Design review of a minibinder against fructose-1,6-bisphosphatase

The starting design was a 77-residue minibinder, modelled with its first and fourth helices against a helical surface of fructose-1,6-bisphosphatase from Pseudomonadota.

Target sequence: MPSPLIDTVATLLAGIAADVVMPRFRQLAASDVSEKSPGEIVTVVDRAVEAALIPALTALRSGSRVVGEEGVSENPDLLHGLDRGEVWVVDPIDGTTNFVHGREDFGIMVALLRDGEALMSWIQFPVNGGIAVAEHGSGAYWNGARLQLSERDAARPQALRGVVKTGFMPEPMRSRIDARAQRHVADRIPGTQSACGDYLSYARGESDLGLYWRMLPWDHAPGSLLLTEAGGHVARHDGSPYQVAMPGTGLLVARSHAVWQQAQRELLQP

Starting design: SKLFEAYIKIIKKRYKKMSPEQRKKLDIKFSDSDDGDGDGVLDKLEKLRKAFKKNGKKDKSAYIEIKKLFRRLSKNN

Co-folded model of the target and the binder:
């Protein structure tokens, strides 16, 4: 059963979604959108959501701090010490490109860490009002309904369906993995173009796997806890544990350990 | 406003979990006047809700006050 903090943050996120996000959805002016680096967009809404969350979340946990995507863009030093104390990791608008283009697959993502371990996570979808939550050792829930993946379906090799993101991989790795995905992933999909939508799809068993190179904590900490608590498997490409506080690249996530092992063998082995 | 109401909902939930002694101490602290034996925190919330409805989205003073109250009550165990 989720702790009372799960419900408190869920209530807060619903309020922010309704008052800060939705009035601007499909109502953005050109001046509301900018690039923080080549190909990486941000809007006034991303900044406003993060700005609203910082004081509210720190008030909920005395001594905690917030590490958000937009704050780190301005001060990379905020990434130091994710392994110490209580840290809220925030992606104020995951799927910003979808948001800017009026597509509905975007969300607010939050994870609470203690000493580098994810304890709780929230993924709030502003358009439909849905929320996915997870608490370490207490399960994963979508709109109050428990998410629980079946291992037996995933233990039999089938046509794999999933998201294989190679765009940030260096050559020759990118080309090698693209070729292997063409041979071994029968239904390589673009996904929702958002971590929030893709992780929900994995946790609901609608997609089998996701392969990633960049492991930004605000993109992966909330979803990795959700998927793990739903019965999925999350690990580095070499099979070592995903540790939110540890820098690096290469994450493979799957709806089961058996699917994870199949995907590793077929996509990642030399 | 869903966010303003979210703050109210969270504050009320925390206040109602407090012991009678804790509630009394907070009611004294947040009472501007002697409303008899009324609930000082709860009366403050209603005044803030009315002020927010009257002034609309442009008046941030009600938000400042509700956030201040939120901070004080949210750090209580």
């Amino acid at each position: 059963m989720p702790s009372p903090l799960i419900d408190t943050v869920a209530t807060l996120l619903a309020g922010i979604a309704a008052d800060v996000v939705m009035p601007r959805f499909r109502q953005l002016a050109a001046s509301d959108v900018s690039e923080k680096s080549p190909g990486e967009i941000v809007t006034v809404v991303d900044r406003a959501v993060e700005a609203a969350l910082i004081p509210a979340l720190t008030a909920l946990r005395s001594g905690s701090r917030v590490v958000g995507e937009e704050g780190v863009s301005e001060n990379p030093d905020l990434l130091h010490g994710l392994d110490r104390g209580e840290v809220w990791v925030v992606d104020p608008i995951d799927g910003t490109t979808n948001f800017v283009h009026g597509r509905e697959d975007f969300g607010i993502m939050v994870a609470l860490l203690r000493d580098g371990e994810a304890l709780m996570s929230w993924i709030q979808f502003p358009v439909n009002g849905g929320i996915a939550v997870a608490e370490h050792g207490s399960g994963a829930y979508w709109n109050g309904a428990r998410l629980q993946l079946s291992e037996r379906d995933a233990a039999r090799p089938q046509a794999l369906r999933g998201v294989v993101k190679t765009g940030f991989m260096p050559e020759p790795m990118r080309s090698r993995i693209d070729a292997r995905a063409q041979r071994h992933v029968a239904d390589r999909i673009p996904g929702t173009q958002s971590a929030c939508g893709d992780y929900l799809s994995y946790a609901r068993g609608e997609s089998d796997l996701g392969l990633y190179w960049r492991m930004l904590p605000w993109d992966h900490a909330p979803g990795s806890l959700l998927l793990t608590e739903a019965g999925g498997h999350v690990a580095r490409h070499d099979g070592s544990p995903y540790q939110v506080a540890m820098p690096g690249t290469g994450l493979l996530v799957a709806r089961s350990h058996a699917v994870w092992q199949q995907a590793q063998r077929e996509l990642l082995q030399p | 406003s869903k966010l303003f109401e979210a703050y109210i909902k969270i504050i009320k939930k925390r206040y109602k979990k407090m012991s009678p002694e804790q509630r009394k101490k907070l009611d004294i602290k947040f009472s501007d006047s002697d409303d008899g034996d009324g609930d000082g925190v709860l009366d403050k919330l209603e005044k803030l809700r009315k002020a927010f409805k009257k002034n609309g989205k442009k008046d941030k003073s009600a938000y400042i006050e509700i956030k201040k109250l939120f901070r004080r009550l949210s750090k209580n165990n």

The binder's N-terminus met target Asp19, which formed hydrogen bonds with Ser1 and with the backbone of Lys2 and Leu3. Along the binder's first helix, Lys2 rested on target Ala18, Leu3 on Gly15, Ile16 and Asp19, Ala6 on Thr11, and Ile10 on Thr8. From the fourth helix, Phe70 covered target Ala56, Ala59 and Leu60. Nothing was measured in a laboratory: every structure and every effect described here was computed.

All mutations were in the binder. Each variant was made from, and compared with, the working design, meaning the best one up to that point.

Variant 1. With p.Leu3Tyr/p.Ala6Val, predicted binding was greatly reduced, and the pair was dropped. Leu3 had lain against target Gly15, Ile16 and Asp19, and Ala6 against Thr11, but the variant could not be placed reliably on the target. Glycine has no side chain, so a helix can approach it closely, and extra bulk at either position may have prevented that approach. The two mutations' effects could not be separated.

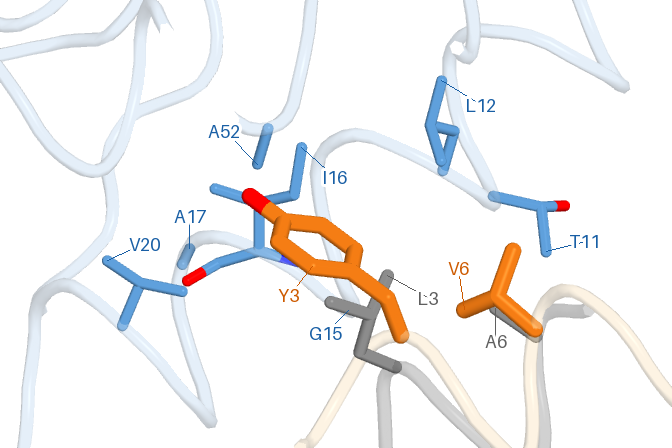
Close-up of p.Leu3Tyr/p.Ala6Val laid onto the earlier pose near target Thr11, Gly15 and Ile16, with old side chains gray, new ones orange and target residues blue. Throughout, dashed lines are the polar contacts of just the one model drawn; only those that persist from model to model count as bonds in the text.

Variant 2. The p.Ser1Asn variant was a poorer predicted binder and was set aside. Asparagine, like serine, formed a hydrogen bond to target Asp19 from the N-terminal loop, so the contacts did not explain the loss. The smaller hydroxyl side chain may have suited the geometry at the start of the helix better.

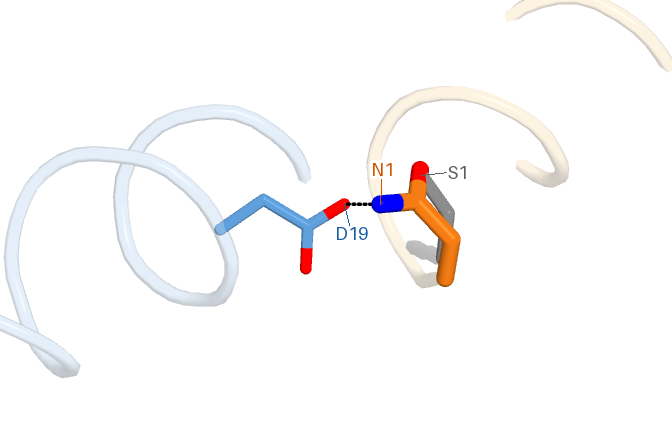
Close-up of p.Ser1Asn with target Asp19.

Variant 3. Predicted affinity fell with p.Asp43Glu, and aspartate stayed. This position in the binder's third helix had no consistent contact with the target in either form. The mutation kept the charge and added one methylene group, and nothing at the interface accounted for its cost.

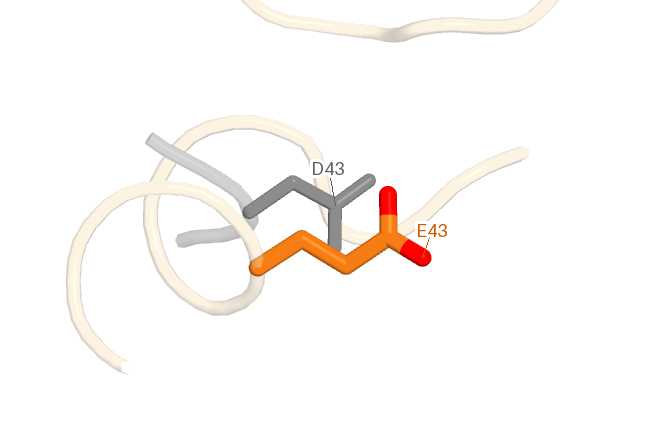
Close-up of p.Asp43Glu, with no target residue near enough to be drawn.

Variant 4. Under p.Leu3Arg, the modelled interface deteriorated sharply, and the mutation was rejected. Leucine's contacts with target Gly15, Ile16 and Asp19 gave way to a complex with no dependable arrangement. Arginine could in principle have paired with Asp19, but a long, charged side chain was probably a poor substitute for a compact hydrocarbon against glycine and isoleucine.

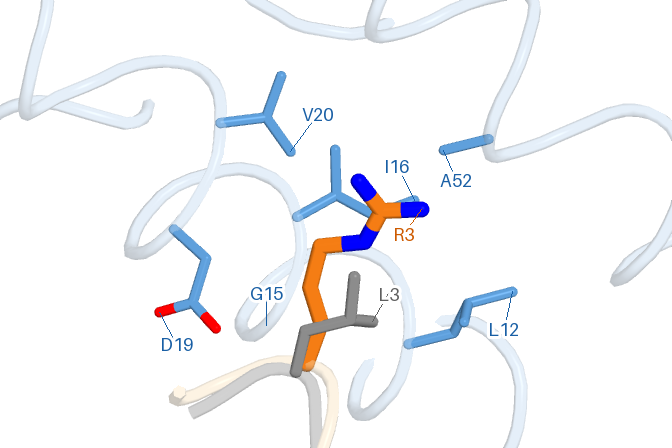
Close-up of p.Leu3Arg laid onto the earlier pose, with target Leu12, Gly15, Ile16, Asp19 and Val20.

Variant 5. The combination p.Ser1Asn/p.Leu3Trp was expected to reduce affinity severely and was not kept. Ser1 and Leu3 had both engaged target Asp19, with Leu3 also covering Gly15 and Ile16; the variant's position on the target was uncertain. Since p.Ser1Asn alone had done less harm, the further loss pointed to tryptophan, whose rigid double ring was probably too large for the space leucine filled.

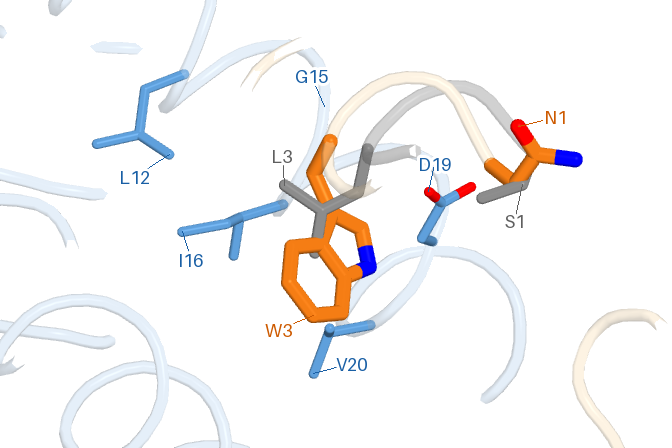
Close-up of p.Ser1Asn/p.Leu3Trp with target Leu12, Gly15, Ile16, Asp19 and Val20.

Variant 6. Predicted binding was improved by p.Lys2Arg, which entered the working design. The backbone hydrogen bond to target Asp19 remained, while the residue's packing moved from Ala18 to Ala14, one turn along the target helix. Further down the binder's first helix, Arg14 gained contact with target Ala59. The positive charge was unchanged and no salt bridge appeared at position 2, so the benefit may have come from a small adjustment in how the whole helix sat.

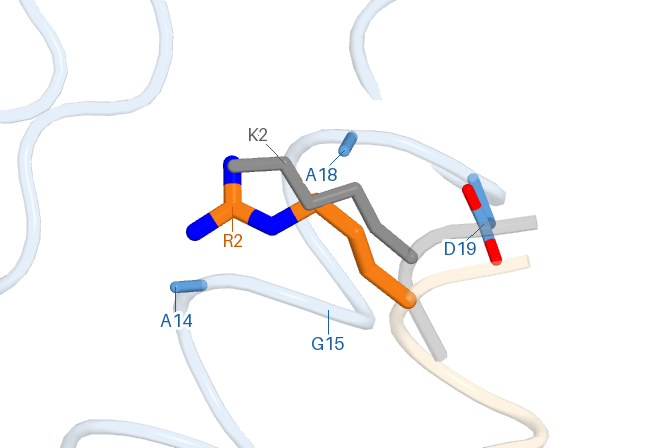
Close-up of p.Lys2Arg with target Ala14, Gly15, Ala18 and Asp19.

Variant 7. With p.Leu3Met, the design became a far poorer predicted binder, so leucine was retained. Its packing on target Gly15, Ile16 and Asp19 was again replaced by an unresolved binding mode. Methionine is hydrophobic and close to leucine in volume, but unbranched and more flexible. Taken with the tyrosine, arginine and tryptophan variants, this suggested that the site depended on leucine's shape as well as its nonpolar character.

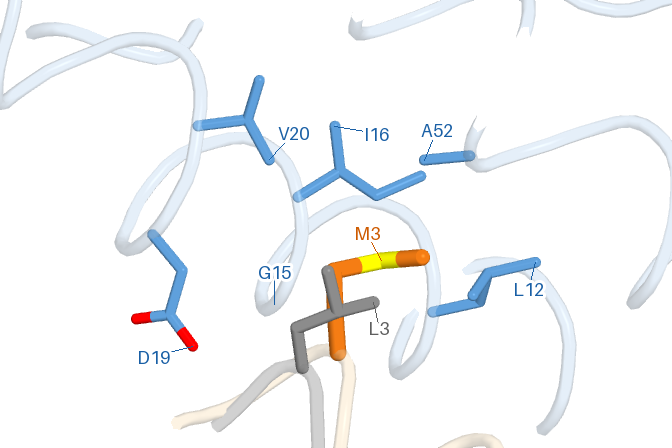
Close-up of p.Leu3Met laid onto the earlier pose, with target Leu12, Gly15, Ile16, Asp19 and Val20.

Variant 8. Predicted affinity fell steeply with p.Arg2His, and arginine stayed. Histidine packed on target Ala18 in place of Ala14, kept the backbone hydrogen bond to Asp19 and added another bond to that residue. However, the binder shifted. Its Ile10 picked up target Thr11 and its Phe70 picked up Leu60, while its Tyr7 lost both its packing on Leu12 and Ala56 and its hydrogen bond to the backbone of Ala52. The local gain apparently did not make up for unseating a tyrosine that had bridged the two target helices.

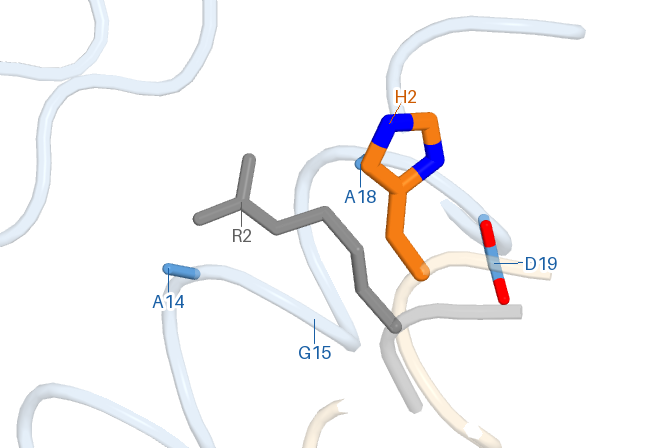
Close-up of p.Arg2His with target Ala14, Gly15, Ala18 and Asp19.

Variant 9. The modelled interface improved with p.Lys13Ile, and this variant became the working design. Lys13, in the first helix, had formed a hydrogen bond to target Thr8; isoleucine packed against the same residue. Binder Ala6 also gained contact with target Leu12, and Ile10 with Ala56. Threonine offers a methyl group as well as a hydroxyl, and a branched nonpolar partner may have settled the helix more closely than a flexible lysine, whose hydrogen bond had to compete with water.

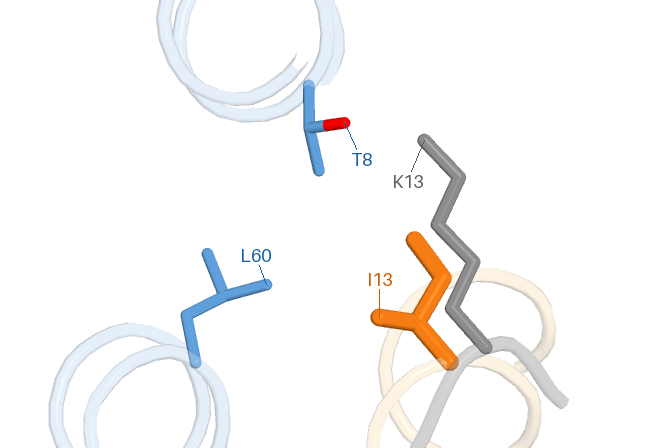
Close-up of p.Lys13Ile with target Thr8 and Leu60.

Variant 10. The p.Leu69Ile/p.Phe70Leu variant was a better predicted binder, and both mutations were carried forward. In the fourth helix, position 69 made no lasting target contact before or after, and Leu70 covered target Pro55, Ala56 and Ala59 just as Phe70 had in the working design. The new contacts lay a turn further on, between binder Leu73 and target Ala59 and between binder Ser74 and target Thr58. A smaller side chain at 70 may have let the helix lie closer to this shallow surface, but neither mutation was tried alone, so the credit belonged to the pair.

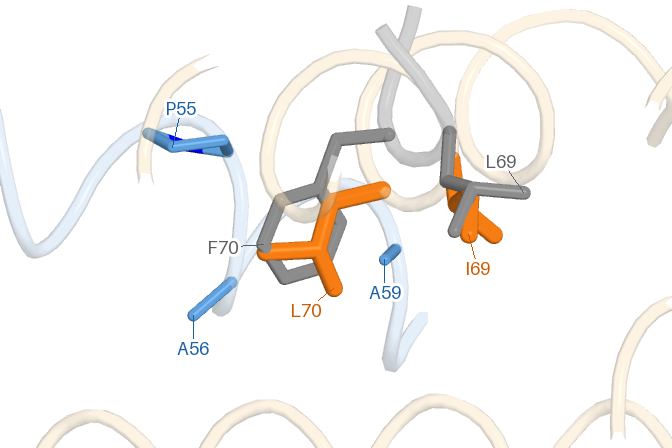
Close-up of p.Leu69Ile/p.Phe70Leu with target Pro55, Ala56 and Ala59.

Variant 11. Predicted binding was essentially unchanged by p.Lys67Arg, and the working design kept lysine. Both residues leaned on target Pro55 from the fourth helix. Each has a hydrocarbon stem able to rest against a proline ring, which probably made the identity of the charged tip unimportant.

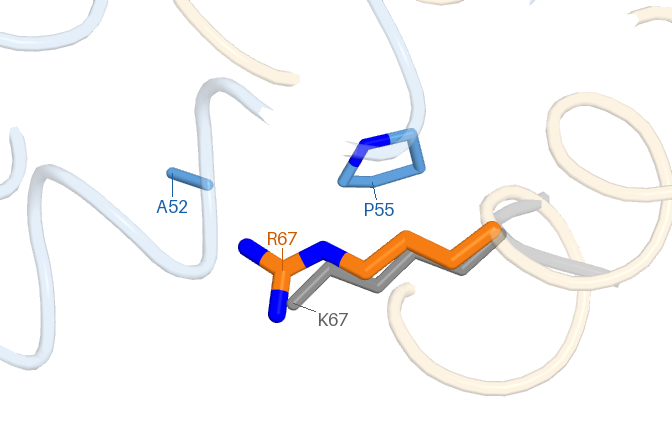
Close-up of p.Lys67Arg with target Ala52 and Pro55.

Variant 12. With p.Ser74Gly, predicted affinity held about level, and the mutation was not adopted. Serine's packing on target Thr58 was lost. In exchange, Gly74 made a backbone-to-backbone hydrogen bond with target Gly63, and binder Lys75 made a backbone hydrogen bond to Ser62. Glycine's flexibility may have let the end of the helix reach this target loop, trading one modest interaction for another.

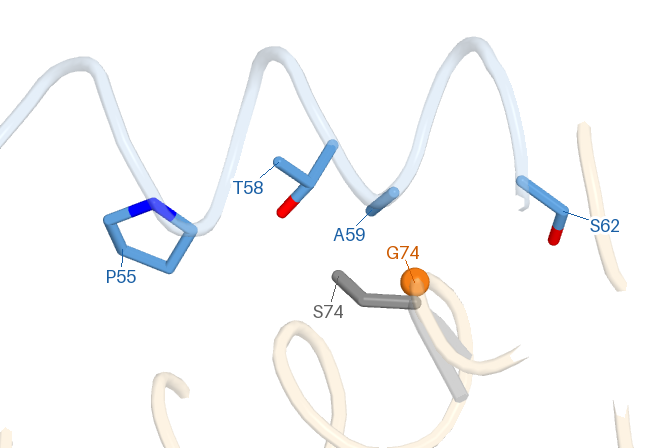
Close-up of p.Ser74Gly with target Pro55, Thr58, Ala59 and Ser62.

Variant 13. The p.Gln22Lys variant was neither a better nor a poorer predicted binder, and glutamine stayed. Neither side chain engaged the target consistently from the binder's second helix, so the added positive charge seemed to have no partner there.

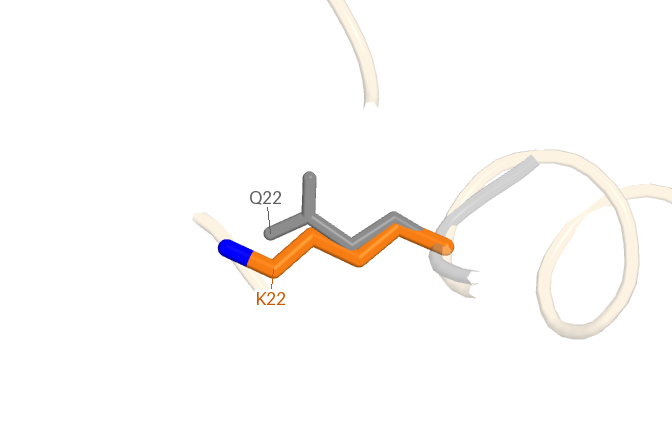
Close-up of p.Gln22Lys, with no target residue near enough to be drawn.

Variant 14. The modelled interface was much the same with p.Ser31Asp, which was also left out. This binder loop position made no steady contact as serine or as aspartate, and its distance from the target probably explained why a new negative charge was tolerated.

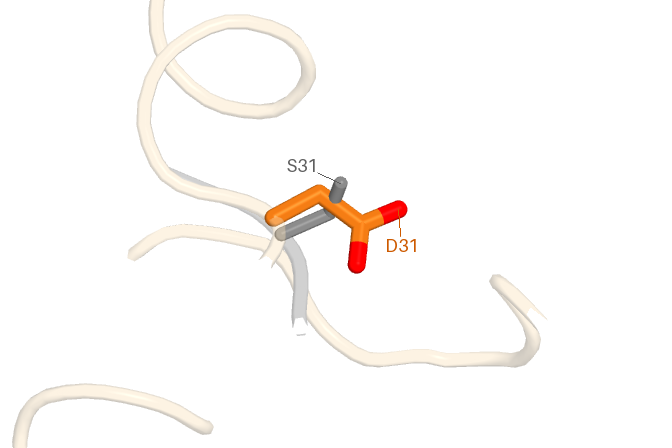
Close-up of p.Ser31Asp, with no target residue near enough to be drawn.

Variant 15. Predicted binding was drastically reduced by p.Ile10Ser, and isoleucine was kept. In the working design, Ile10 touched target Leu12 on one helix and Ala56 and Leu60 on the other. With serine, no reliable placement of the binder emerged. A small polar side chain probably left a gap in the hydrophobic center of the interface.

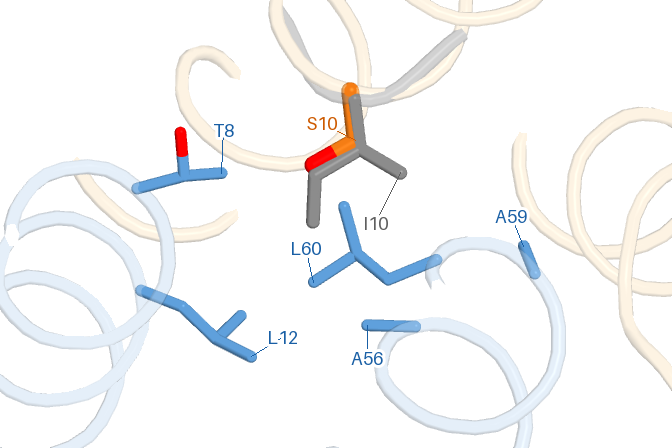
Close-up of p.Ile10Ser laid onto the earlier pose, with target Thr8, Leu12, Ala56, Ala59 and Leu60.

Variant 16. Predicted affinity barely moved with p.Arg2Asn, and arginine remained. Asparagine gave up the packing on target Ala14 but preserved the backbone hydrogen bond to Asp19. In this later background, then, neither the Ala14 contact nor the positive charge appeared necessary. The two less favorable residues at this position, lysine and histidine, had both packed on Ala18, though whether that caused their poorer showing was unclear.

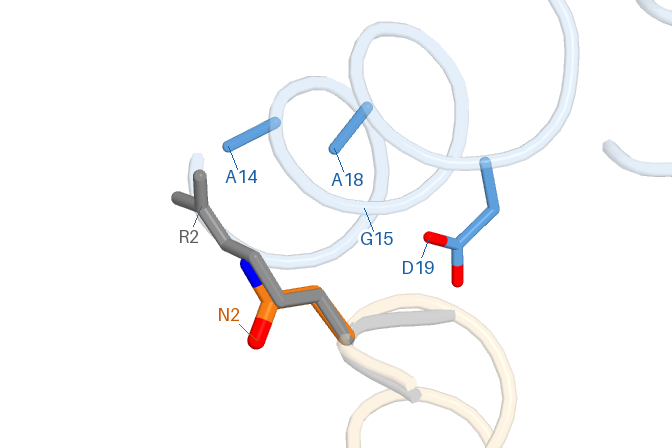
Close-up of p.Arg2Asn with target Ala14, Gly15, Ala18 and Asp19.

The best design overall was variant 10, which carried p.Lys2Arg/p.Lys13Ile/p.Leu69Ile/p.Phe70Leu. It was a far better predicted binder than the starting design, and its interface was modelled with confidence.

Final design: SRLFEAYIKIIKIRYKKMSPEQRKKLDIKFSDSDDGDGDGVLDKLEKLRKAFKKNGKKDKSAYIEIKKILRRLSKNN

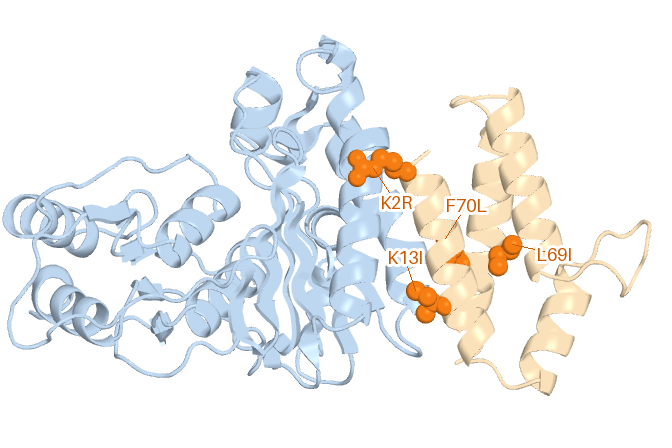
The whole final complex, with the target pale blue, the binder pale orange and the side chains that differ from the start as orange spheres.

Against this target, the predictions favored close, mostly nonpolar packing across two helices, with hydrogen bonds to target Asp19 at one end. The clearest preferences in the binder were leucine at position 3, against target Gly15 and Ile16, and a hydrophobic side chain such as isoleucine at 10, against Leu12, Ala56 and Leu60. Tyr7 also bridged the target helices, although it was never mutated. Serine was preferred to asparagine at 1, arginine or asparagine served at 2, and isoleucine was preferred to lysine at 13, beside target Thr8. In the fourth helix, the predictions favored Leu70, introduced together with Ile69, over target Pro55, Ala56 and Ala59, while 67 and 74 tolerated the alternatives tried. They argued against aromatic, charged or unbranched replacements for Leu3, a small polar residue at 10, histidine at 2 and glutamate at 43, and against adding a hydrogen bond at the cost of the central packing.